On this target, one glutamate stands out. It sits on a helix, and three residues in one loop of the binder gather around it, so much of the site's character is acidic. Beside it lie greasy helix residues and the open edge of a strand. The target is the PurS subunit of phosphoribosylformylglycinamidine synthase from Leifsonia xyli, an enzyme complex of purine biosynthesis. The binder is a nanobody, a single antibody domain that grips with three loops, CDR1, CDR2 and CDR3. Every structure and every binding effect described here is computed; none has been measured.

Target sequence: MSTIVVEVMPKAELLDPQGKAVAGALSRTGKGAFSSVRVGKRFELTVDGPIDGTTRAAVEEIANDILSNSVIEDVVGIHYPDEDA

Starting nanobody: QVQLVESGGGLVQAGDSLRVSCAGSGFTGLIAYLGWFRQAPGKEREFVASITMRDRILYADSVRGRFTISRDNAESMMYLQMNSLKPEDTAVYYCAALVLTPLTPNKIELKYYWGQGTQVTVSS

This is the structural model for those sequences.
Amino acid sequence: MSTIVVEVMPKAELLDPQGKAVAGALSRTGKGAFSSVRVGKRFELTVDGPIDGTTRAAVEEIANDILSNSVIEDVVGIHYPDEDA
Amino acid sequence: QVQLVESGGGLVQAGDSLRVSCAGSGFTGLIAYLGWFRQAPGKEREFVASITMRDRILYADSVRGRFTISRDNAESMMYLQMNSLKPEDTAVYYCAALVLTPLTPNKIELKYYWGQGTQVTVSS
């Protein structure tokens, strides 16, 4: 059983309503040192078999086609933490 | 219940061609990729060929140029055309599917499913 992490962010040029709401909350509490806040998504994928070149290709396709909307979001990271240990 | 059933194995001579097939049924998630693996006696199971949902195809170096993977989504079939067979291609050939199932909005399971295998024997 291995874990794969996919990180997705709104495109930098587009409005991020959730990030704007968080920045507003920080400003209202006197924490206005932050010029902006961006909110993304983190997905954990678990796999019960080999992670090879085919698995990596499939994960890239899942990230781009299923986990993100390529019109408004970018995949900014795909990580294989069990390999870093 | 997910089932993968291989067929088309047999005994052939070196230099011959053989096509093995994999019939799939019972999938309840998105198929992230389909593939072929093989296992010779006393060896570990090894990758042979795969095709992803965008039709990206990969081959092991030992079979590149001789084997061709294909699929027919309408019939839920995957094929491996094996040309110029060698005695070292002798193995049990397994089809495999990697299936994506969302568990929660941010947690996803990728599960391997395996067939029972079909024997391919290449005599010299």

Residues are numbered sequentially along each chain. The glutamate is the target's Glu61, met by the binder's Thr52, Met53 and Arg54 in CDR2. Arg54 also forms a salt bridge with the target's Asp65, and the binder's Arg56 forms one with the target's Glu60. CDR3 lies along the target's strand, where the binder's Asn106, Ile108 and Leu110 trade backbone hydrogen bonds with it. Each mutant below starts from the running best, which at first is the starting nanobody.

## Leu30→Ile with Ser50→Pro

In CDR1, the binder's Leu30 packs on the target's Ile66. In CDR2, its Ser50 touches and hydrogen-bonds the target's Thr54. What happens when both substitutions are made together?

Result: predicted binding is essentially unchanged, and the running best stays as it is. Ile30 makes only slight contact with Ile66. Pro50 still packs on the target's Thr54 but loses the hydrogen bond, as proline's side chain has no polar group. The binder's Tyr33 now hydrogen-bonds that same threonine, which may offset the loss.

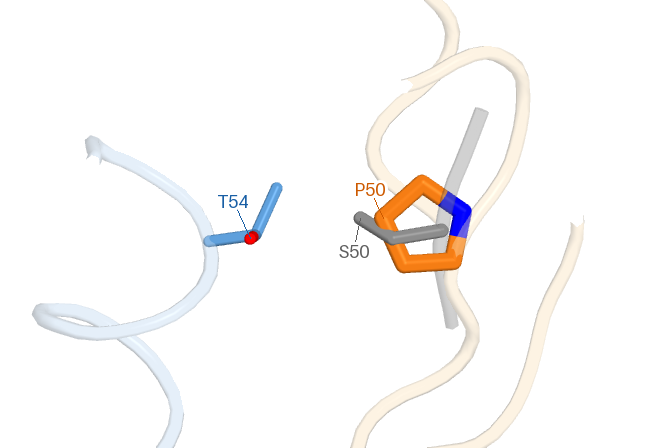
Close-up of Ser50→Pro beside the target's Thr54, with the old side chain gray, the new one orange and the target's residues blue. Throughout, dashed lines are the polar contacts of just the one model drawn; only those that persist from model to model count as bonds in the text.

## Arg56→Ile with Leu110→Ile

The binder's Arg56, in CDR2, pairs with the target's Glu60 and rests on Ala57. Leu110, in CDR3, packs on the target's Leu45 and Val47. Can isoleucine serve at both positions?

Result: the predicted effect is strongly negative, and neither substitution is kept. The model is not sure enough of how this mutant docks for its contacts to be read. A plausible inference is that losing the positive charge opposite Glu60 is costly, but the pair cannot show how much each substitution contributes.

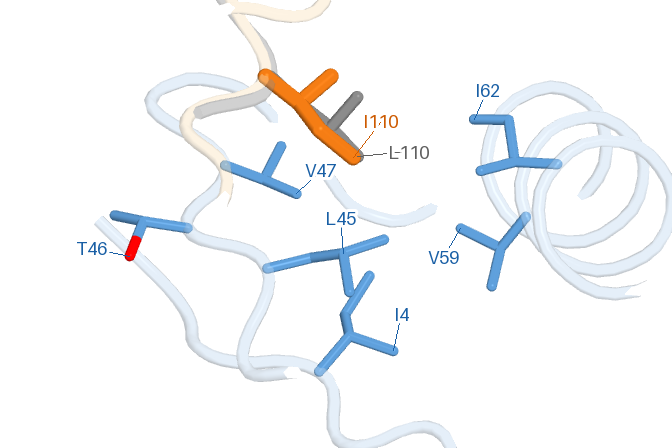
Close-up of Leu110→Ile among the target's Ile4, Leu45, Thr46, Val47, Val59 and Ile62.

## Leu30→Arg with Lys107→Arg

Position 30 faces the target's Ile66, close to the acidic helix. The binder's Lys107, in CDR3, lies near the target's Glu44 with little contact. How does the nanobody fare with arginine at both?

Result: the mutant is expected to enhance affinity, and both substitutions carry forward into a new running best. The contacts hardly move: Arg30 still packs on Ile66, and Arg107 touches Glu44 as lightly as lysine did. They do not explain the gain. One inference is that the charge added at position 30 suits a helix rich in acidic residues, though the two arginines are never separated.

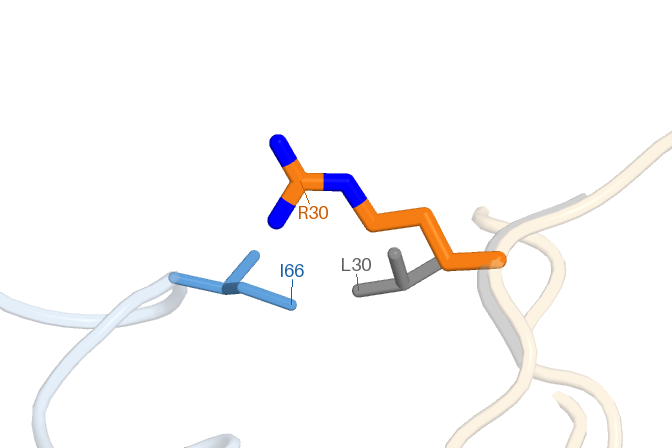
Close-up of Leu30→Arg beside the target's Ile66.

## Glu109→Asp with Tyr112→Phe

The binder's Glu109 grazes the target's Thr46. Its Tyr112, near the end of CDR3, packs on the target's Val47, Gly49 and Pro50, and its side chain hydrogen-bonds Thr55 and the backbone of Pro50. What follows from a shorter acid at 109 and a tyrosine stripped of its hydroxyl at 112?

Result: predicted binding is reduced, and the running best stands. Asp109 gains a hydrogen bond to Thr46, but Phe112 keeps none of Tyr112's hydrogen bonds and turns to the target's Thr54, Thr55 and Ala58. The whole pose shifts, and Arg30 leaves Ile66. Phenylalanine's lack of a polar group probably matters here, though Asp109 may share the blame.

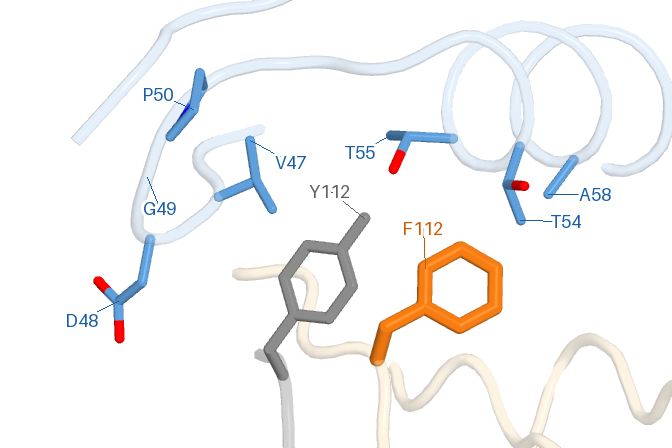
Close-up of Tyr112→Phe near the target's Val47, Asp48, Gly49, Pro50, Thr54, Thr55 and Ala58.

## Leu103→Phe with Tyr112→Phe

The binder's Leu103 sits in CDR3 without any steady contact to the target. Tyr112 is the hydrogen-bonding tyrosine just described. What does a phenylalanine at each position do?

Result: this mutant is expected to reduce affinity, so neither substitution is adopted. Phe103 only grazes the target's Thr46. Phe112 again gives up its hydrogen bonds and moves onto Thr54, Thr55 and Ala58, with the same shift in pose. The likely reason is also the same, the missing hydroxyl, but the share due to Phe103 is open.

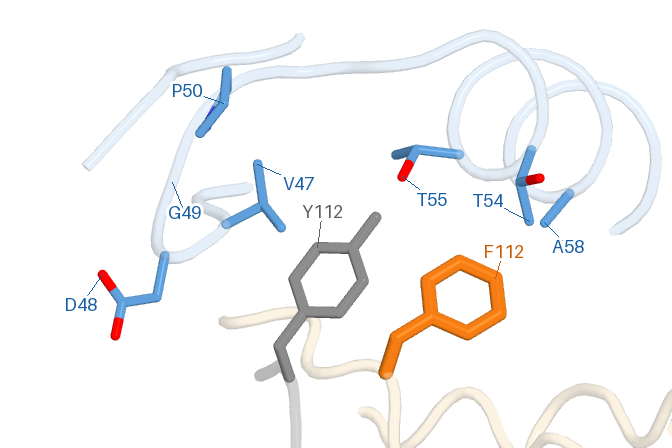
Close-up of Tyr112→Phe near the target's Val47, Asp48, Gly49, Pro50, Thr54, Thr55 and Ala58.

## Leu103→Phe with Ile108→Val

The binder's Ile108, in the middle of CDR3, shares backbone hydrogen bonds with the target's Glu44 and Thr46, while its side chain packs on Leu45 and Leu67. Does trimming it to valine, alongside Phe103, change the outcome?

Result: predicted binding is reduced, and the running best is retained. Val108 keeps the backbone hydrogen bonds and the contact with Leu45 but no longer packs on Leu67. Valine is smaller than isoleucine, so it may simply fill less of this greasy surface. Phe103 touches nothing on the target, and this pair leaves its contribution unknown.

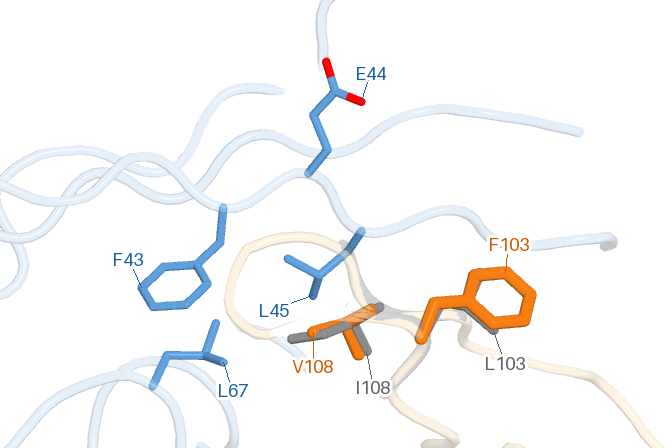
Close-up of Leu103→Phe and Ile108→Val near the target's Phe43, Glu44, Leu45 and Leu67.

## Leu103→Phe

Here the substitution at 103 stands alone. Is a larger, aromatic side chain harmless at a position that does not touch the target?

Result: the predicted effect is negative, and Leu103 stays. No contact with the target is made or lost, so the interface does not explain the drop. Perhaps the bulkier ring disturbs the loop itself, but that is a guess. Phe103 may therefore account for some of the loss in the two mutants before this one.

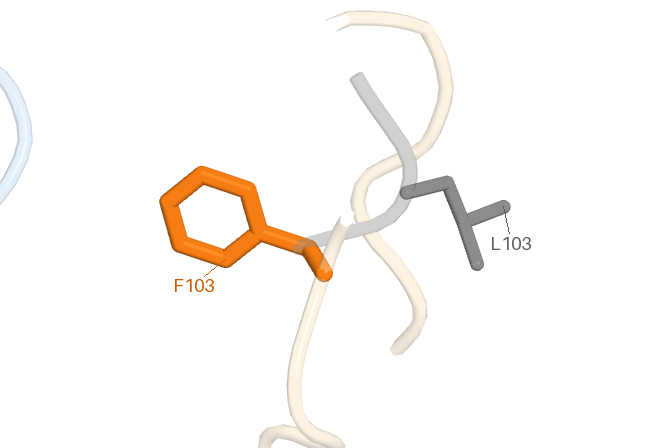
Close-up of Leu103→Phe, with no target residue near enough to be drawn.

## Arg54→Thr with Arg56→Leu

These two CDR2 arginines face the target's acidic helix, with Arg54 bridging to Asp65 and Arg56 to Glu60. Can uncharged side chains take their places?

Result: the mutant is expected to reduce affinity, and both arginines remain. The binder's new Thr54 still packs on and hydrogen-bonds the target's Glu61, but the salt bridge to Asp65 is gone. Leu56 barely reaches Ala57 and Glu61, and the bridge to Glu60 is lost as well. Removing two positive charges from an acidic surface is the probable reason, although the pair does not show which arginine counts for more.

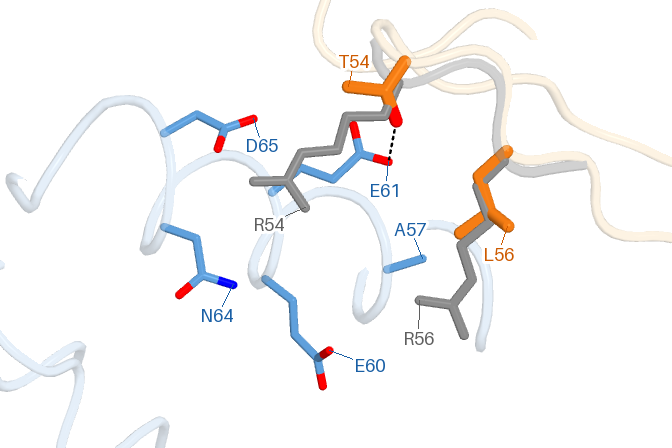
Close-up of Arg54→Thr and Arg56→Leu near the target's Ala57, Glu60, Glu61, Asn64 and Asp65.

## Asn106→Tyr with Leu110→Val

The side chain of the binder's Asn106, in CDR3, hydrogen-bonds the backbone of the target's Arg42. In the running best, Leu110 packs on the target's Leu45, Val47 and Ile62. How does the design respond to a large ring at 106 and a shorter side chain at 110?

Result: predicted binding is strongly reduced, and neither substitution is kept. Tyr106 packs on the target's Lys41 and Phe43 and keeps its backbone hydrogen bonds with Glu44, but the side-chain hydrogen bond to Arg42 disappears. Val110 loses Ile62, probably because it is smaller. Elsewhere, the binder's Ser50 lets go of the target's Thr54. Which substitution does more harm is not clear.

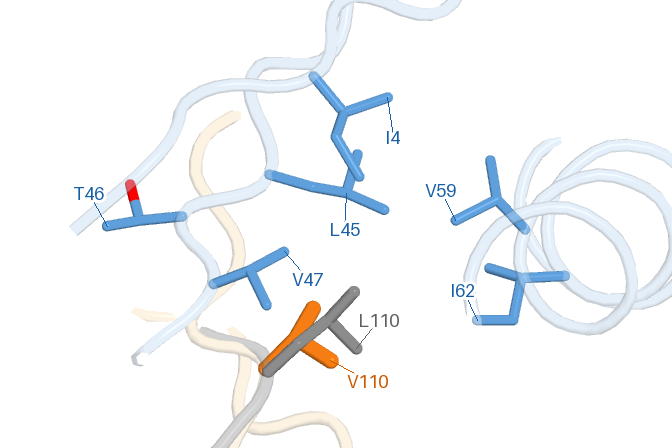
Close-up of Leu110→Val among the target's Ile4, Leu45, Thr46, Val47, Val59 and Ile62.

## Leu100→Tyr with Leu110→Ser

Both leucines belong to CDR3 and both pack on the target's Ile62. What happens when one becomes tyrosine and the other serine?

Result: the predicted effect is strongly negative, and both leucines stay. The modelled docking is too uncertain for the new contacts to be trusted. A small, polar serine is a poor match for the greasy surroundings of position 110, which may be the reason, but Tyr100 could also contribute.

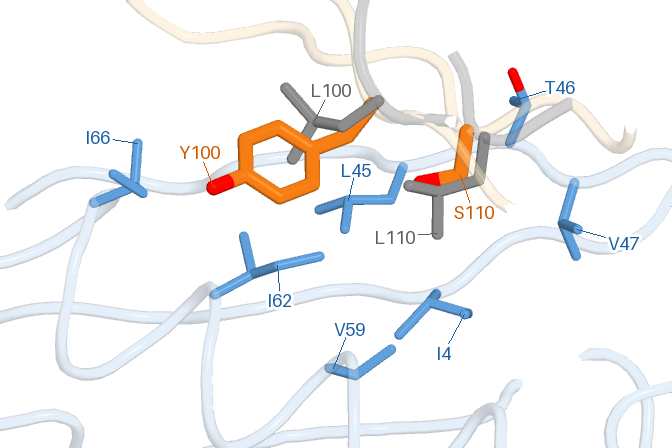
Close-up of Leu100→Tyr and Leu110→Ser near the target's Ile4, Leu45, Thr46, Val47, Val59, Ile62 and Ile66.

## Tyr112→Arg

Position 112 returns, this time on its own. Tyr112 combines packing on the target's Val47, Gly49 and Pro50 with several hydrogen bonds. Can a long, charged side chain replace it?

Result: predicted binding is improved, and Arg112 joins Arg30 and Arg107 in the running best. The arginine gives up the packing and the hydrogen bond to Pro50, but its side chain keeps the one to Thr55 and adds one to the backbone of the target's Asp48. Its positive charge near that acidic residue may also help. Nearby, the binder's Leu110 loses its backbone hydrogen bond with Asp48, so the gain comes despite some lost contacts.

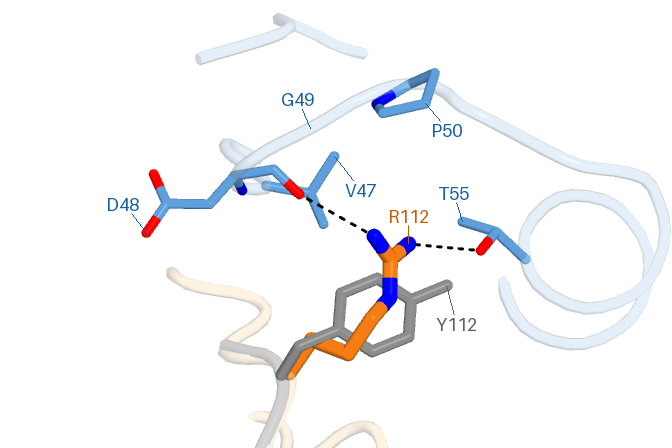
Close-up of Tyr112→Arg near the target's Val47, Asp48, Gly49, Pro50 and Thr55.

## Ser50→Thr

The binder's Ser50 hydrogen-bonds the target's Thr54. Does one extra methyl group on this CDR2 side chain matter?

Result: the mutant is predicted to bind about as well as the running best, which keeps its serine. Thr50 holds the hydrogen bond and also packs on the target's Thr54, while Arg112 gains a hydrogen bond to the backbone of Pro50. Threonine has the same hydroxyl as serine, which probably explains why so little changes.

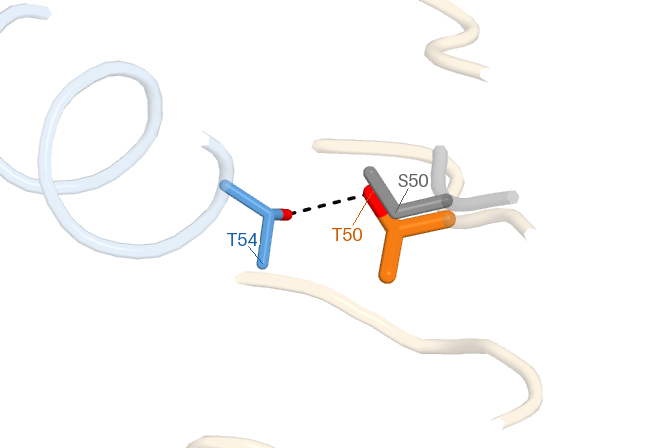
Close-up of Ser50→Thr beside the target's Thr54.

## Tyr33→Phe with Leu110→Met

The binder's Tyr33, in CDR1, packs on the target's Thr54. Leu110 sits among Leu45, Val47 and Ile62. What do the loss of a hydroxyl at 33 and a longer, more flexible side chain at 110 bring?

Result: predicted binding is reduced, and the running best does not change. Phe33 barely touches Thr54 and Ala58. Met110 still packs on Leu45 and Val47 but no longer on Ile62. The hydrogen bond from the binder's Ser50 to Thr54 and the one from Met53's backbone to Glu61 are lost too. Methionine's different shape may fit this spot less well, but the two substitutions cannot be told apart.

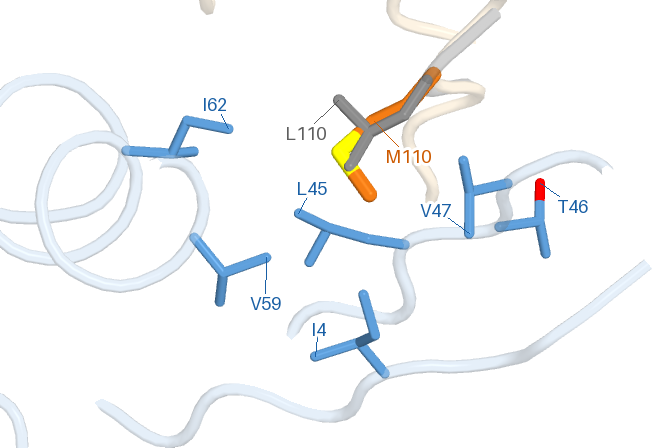
Close-up of Leu110→Met among the target's Ile4, Leu45, Thr46, Val47, Val59 and Ile62.

## Met53→Tyr

In CDR2, the binder's Met53 packs on the target's Ile66, and its backbone hydrogen-bonds Glu61. Is tyrosine, with its ring and hydroxyl, a good exchange?

Result: this substitution is expected to reduce affinity, and Met53 remains. Tyr53 packs on Glu61 and Asp65, and its side chain hydrogen-bonds both, yet it leaves Ile66 and loses the backbone hydrogen bond. The contacts alone would not foretell a loss. Perhaps the greasy methionine simply suits Ile66 better.

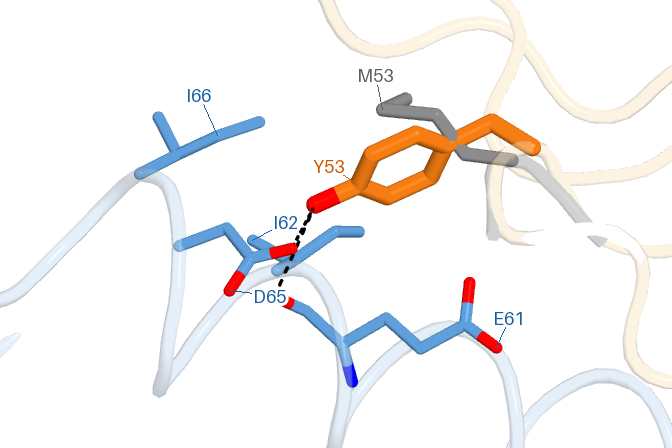
Close-up of Met53→Tyr near the target's Glu61, Ile62, Asp65 and Ile66.

## Leu110→Phe

Now position 110 changes alone. Can the greasy site around the target's Leu45, Val47 and Ile62 take a large aromatic ring?

Result: the predicted effect is strongly negative, and Leu110 stays. Phe110 keeps all three of those contacts and adds Val59, along with its backbone hydrogen bonds to Thr46. The binder's neighboring Ile108, however, stops packing on Leu45. The ring is probably too bulky to fit without disturbing what lies around it.

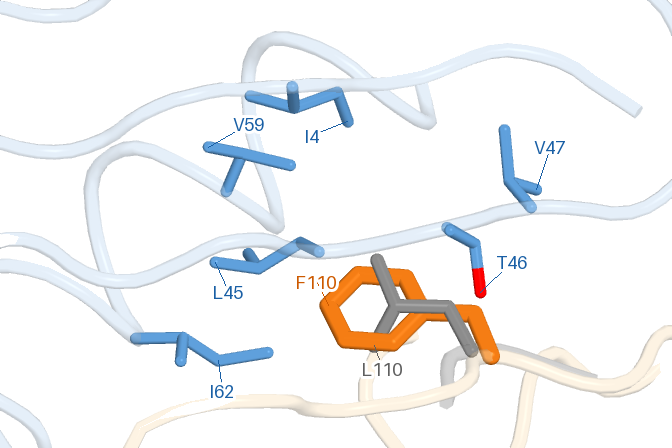
Close-up of Leu110→Phe among the target's Ile4, Leu45, Thr46, Val47, Val59 and Ile62.

## Tyr33→His

Tyr33 lies against the target's Thr54. Does a smaller, more polar ring do the same work?

Result: predicted binding is strongly reduced, and Tyr33 is kept. His33 still packs on Thr54, so its own contact does not explain so large a drop. Around it, the binder's Ser50 loses its hydrogen bond to Thr54 and Leu58 leaves Ala57. Histidine's smaller, more polar ring may support this corner less well.

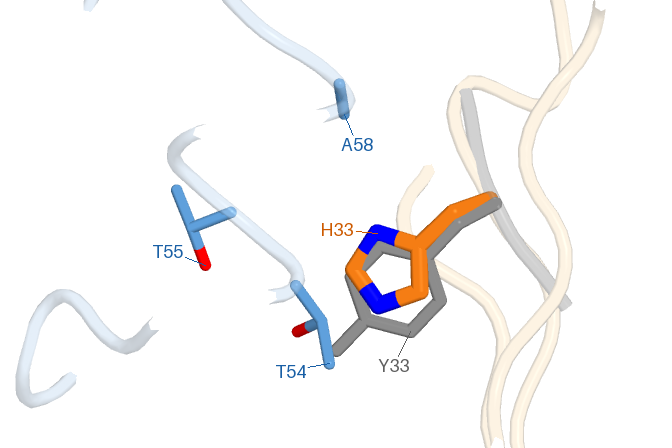
Close-up of Tyr33→His near the target's Thr54, Thr55 and Ala58.

## Ala32→Val with Arg112→Phe

The binder's Ala32, in CDR1, only grazes the target's Ala58 and Ile62. Arg112 hydrogen-bonds Thr55 and the backbone of Asp48. What becomes of the design with a larger side chain at 32 and a greasy ring at 112?

Result: the mutant is expected to reduce affinity, and both original residues stay. Val32 packs on Ile62, and Phe112 packs on Val47, Gly49 and Pro50, but both of Arg112's side-chain hydrogen bonds vanish. Losing its charge and polarity is a likely reason, with Val32's part unresolved.

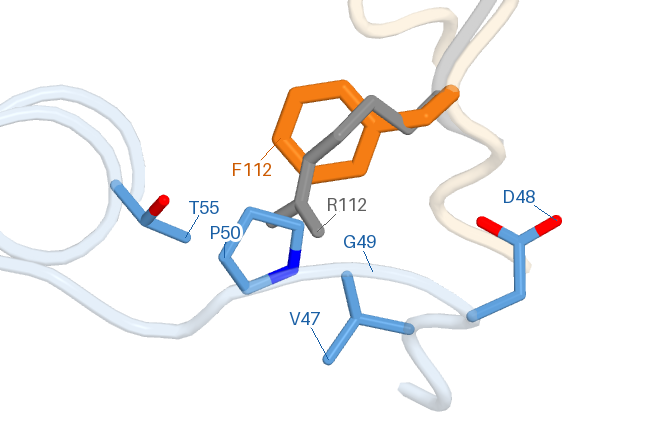
Close-up of Arg112→Phe near the target's Val47, Asp48, Gly49, Pro50 and Thr55.

## Ala32→Val with Ile108→Val

The valine at 32 appears again, now beside the shorter side chain at 108. Does the added contact in CDR1 make up for the trimming in CDR3?

Result: predicted binding is reduced, and the running best holds. Val32 packs on Ala58 and Ile62, while Val108 keeps its backbone hydrogen bonds but loses Leu67. The smaller side chain at 108 may be the weak point, though Val32 could also be at fault.

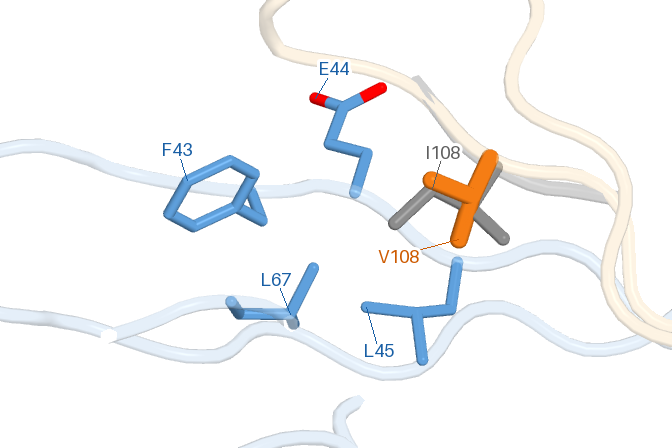
Close-up of Ile108→Val near the target's Phe43, Glu44, Leu45 and Leu67.

## The overall best

The overall best is the starting nanobody with three substitutions, Leu30→Arg, Lys107→Arg and Tyr112→Arg. It is predicted to bind far better than the start. In its final model, Arg107 forms a salt bridge with the target's Glu44.

Final nanobody: QVQLVESGGGLVQAGDSLRVSCAGSGFTGRIAYLGWFRQAPGKEREFVASITMRDRILYADSVRGRFTISRDNAESMMYLQMNSLKPEDTAVYYCAALVLTPLTPNRIELKRYWGQGTQVTVSS

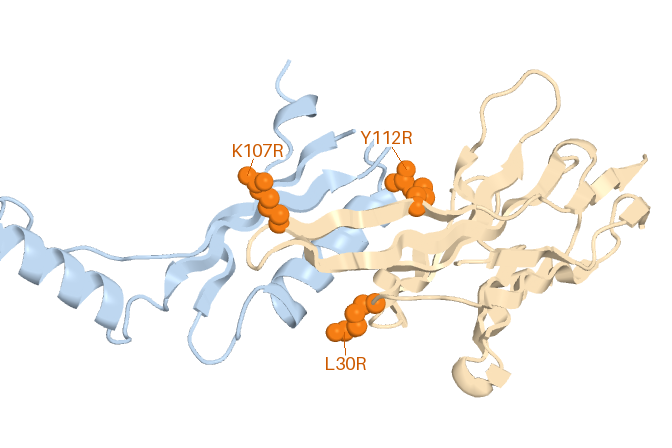
The whole final complex, with the target pale blue, the binder pale orange and the side chains that differ from the start shown as orange spheres.

## What this target wants from a binder

The predictions favor positive charge around the target's acidic residues. Arginines at 54 and 56 face Asp65 and Glu60, and replacing both lowers predicted binding. Arginines at 30 and 107 help as a pair. At 112, arginine is better than tyrosine when tested alone, and every mutant with phenylalanine there does worse, always with a second substitution present. A side chain that can hydrogen-bond seems to be needed at that position.

Along the strand, the predictions favor greasy side chains of a particular size. Leu110 is the clearest case: isoleucine, valine, serine, methionine and phenylalanine all do worse, though only phenylalanine is tested alone. Ile108 appears better than valine, and Asn106 and Leu100 are best left in place, but all three rest on paired substitutions.

Tyr33 and Met53 are worth keeping, since histidine at 33 and tyrosine at 53 each reduce predicted binding alone. Position 50 is more tolerant, with threonine making no real difference. Bulk should be avoided at 103, even though that residue does not touch the target, and probably at 32. New contacts are no guarantee either: Phe110 and Tyr53 both gain some, and both are predicted to bind less well.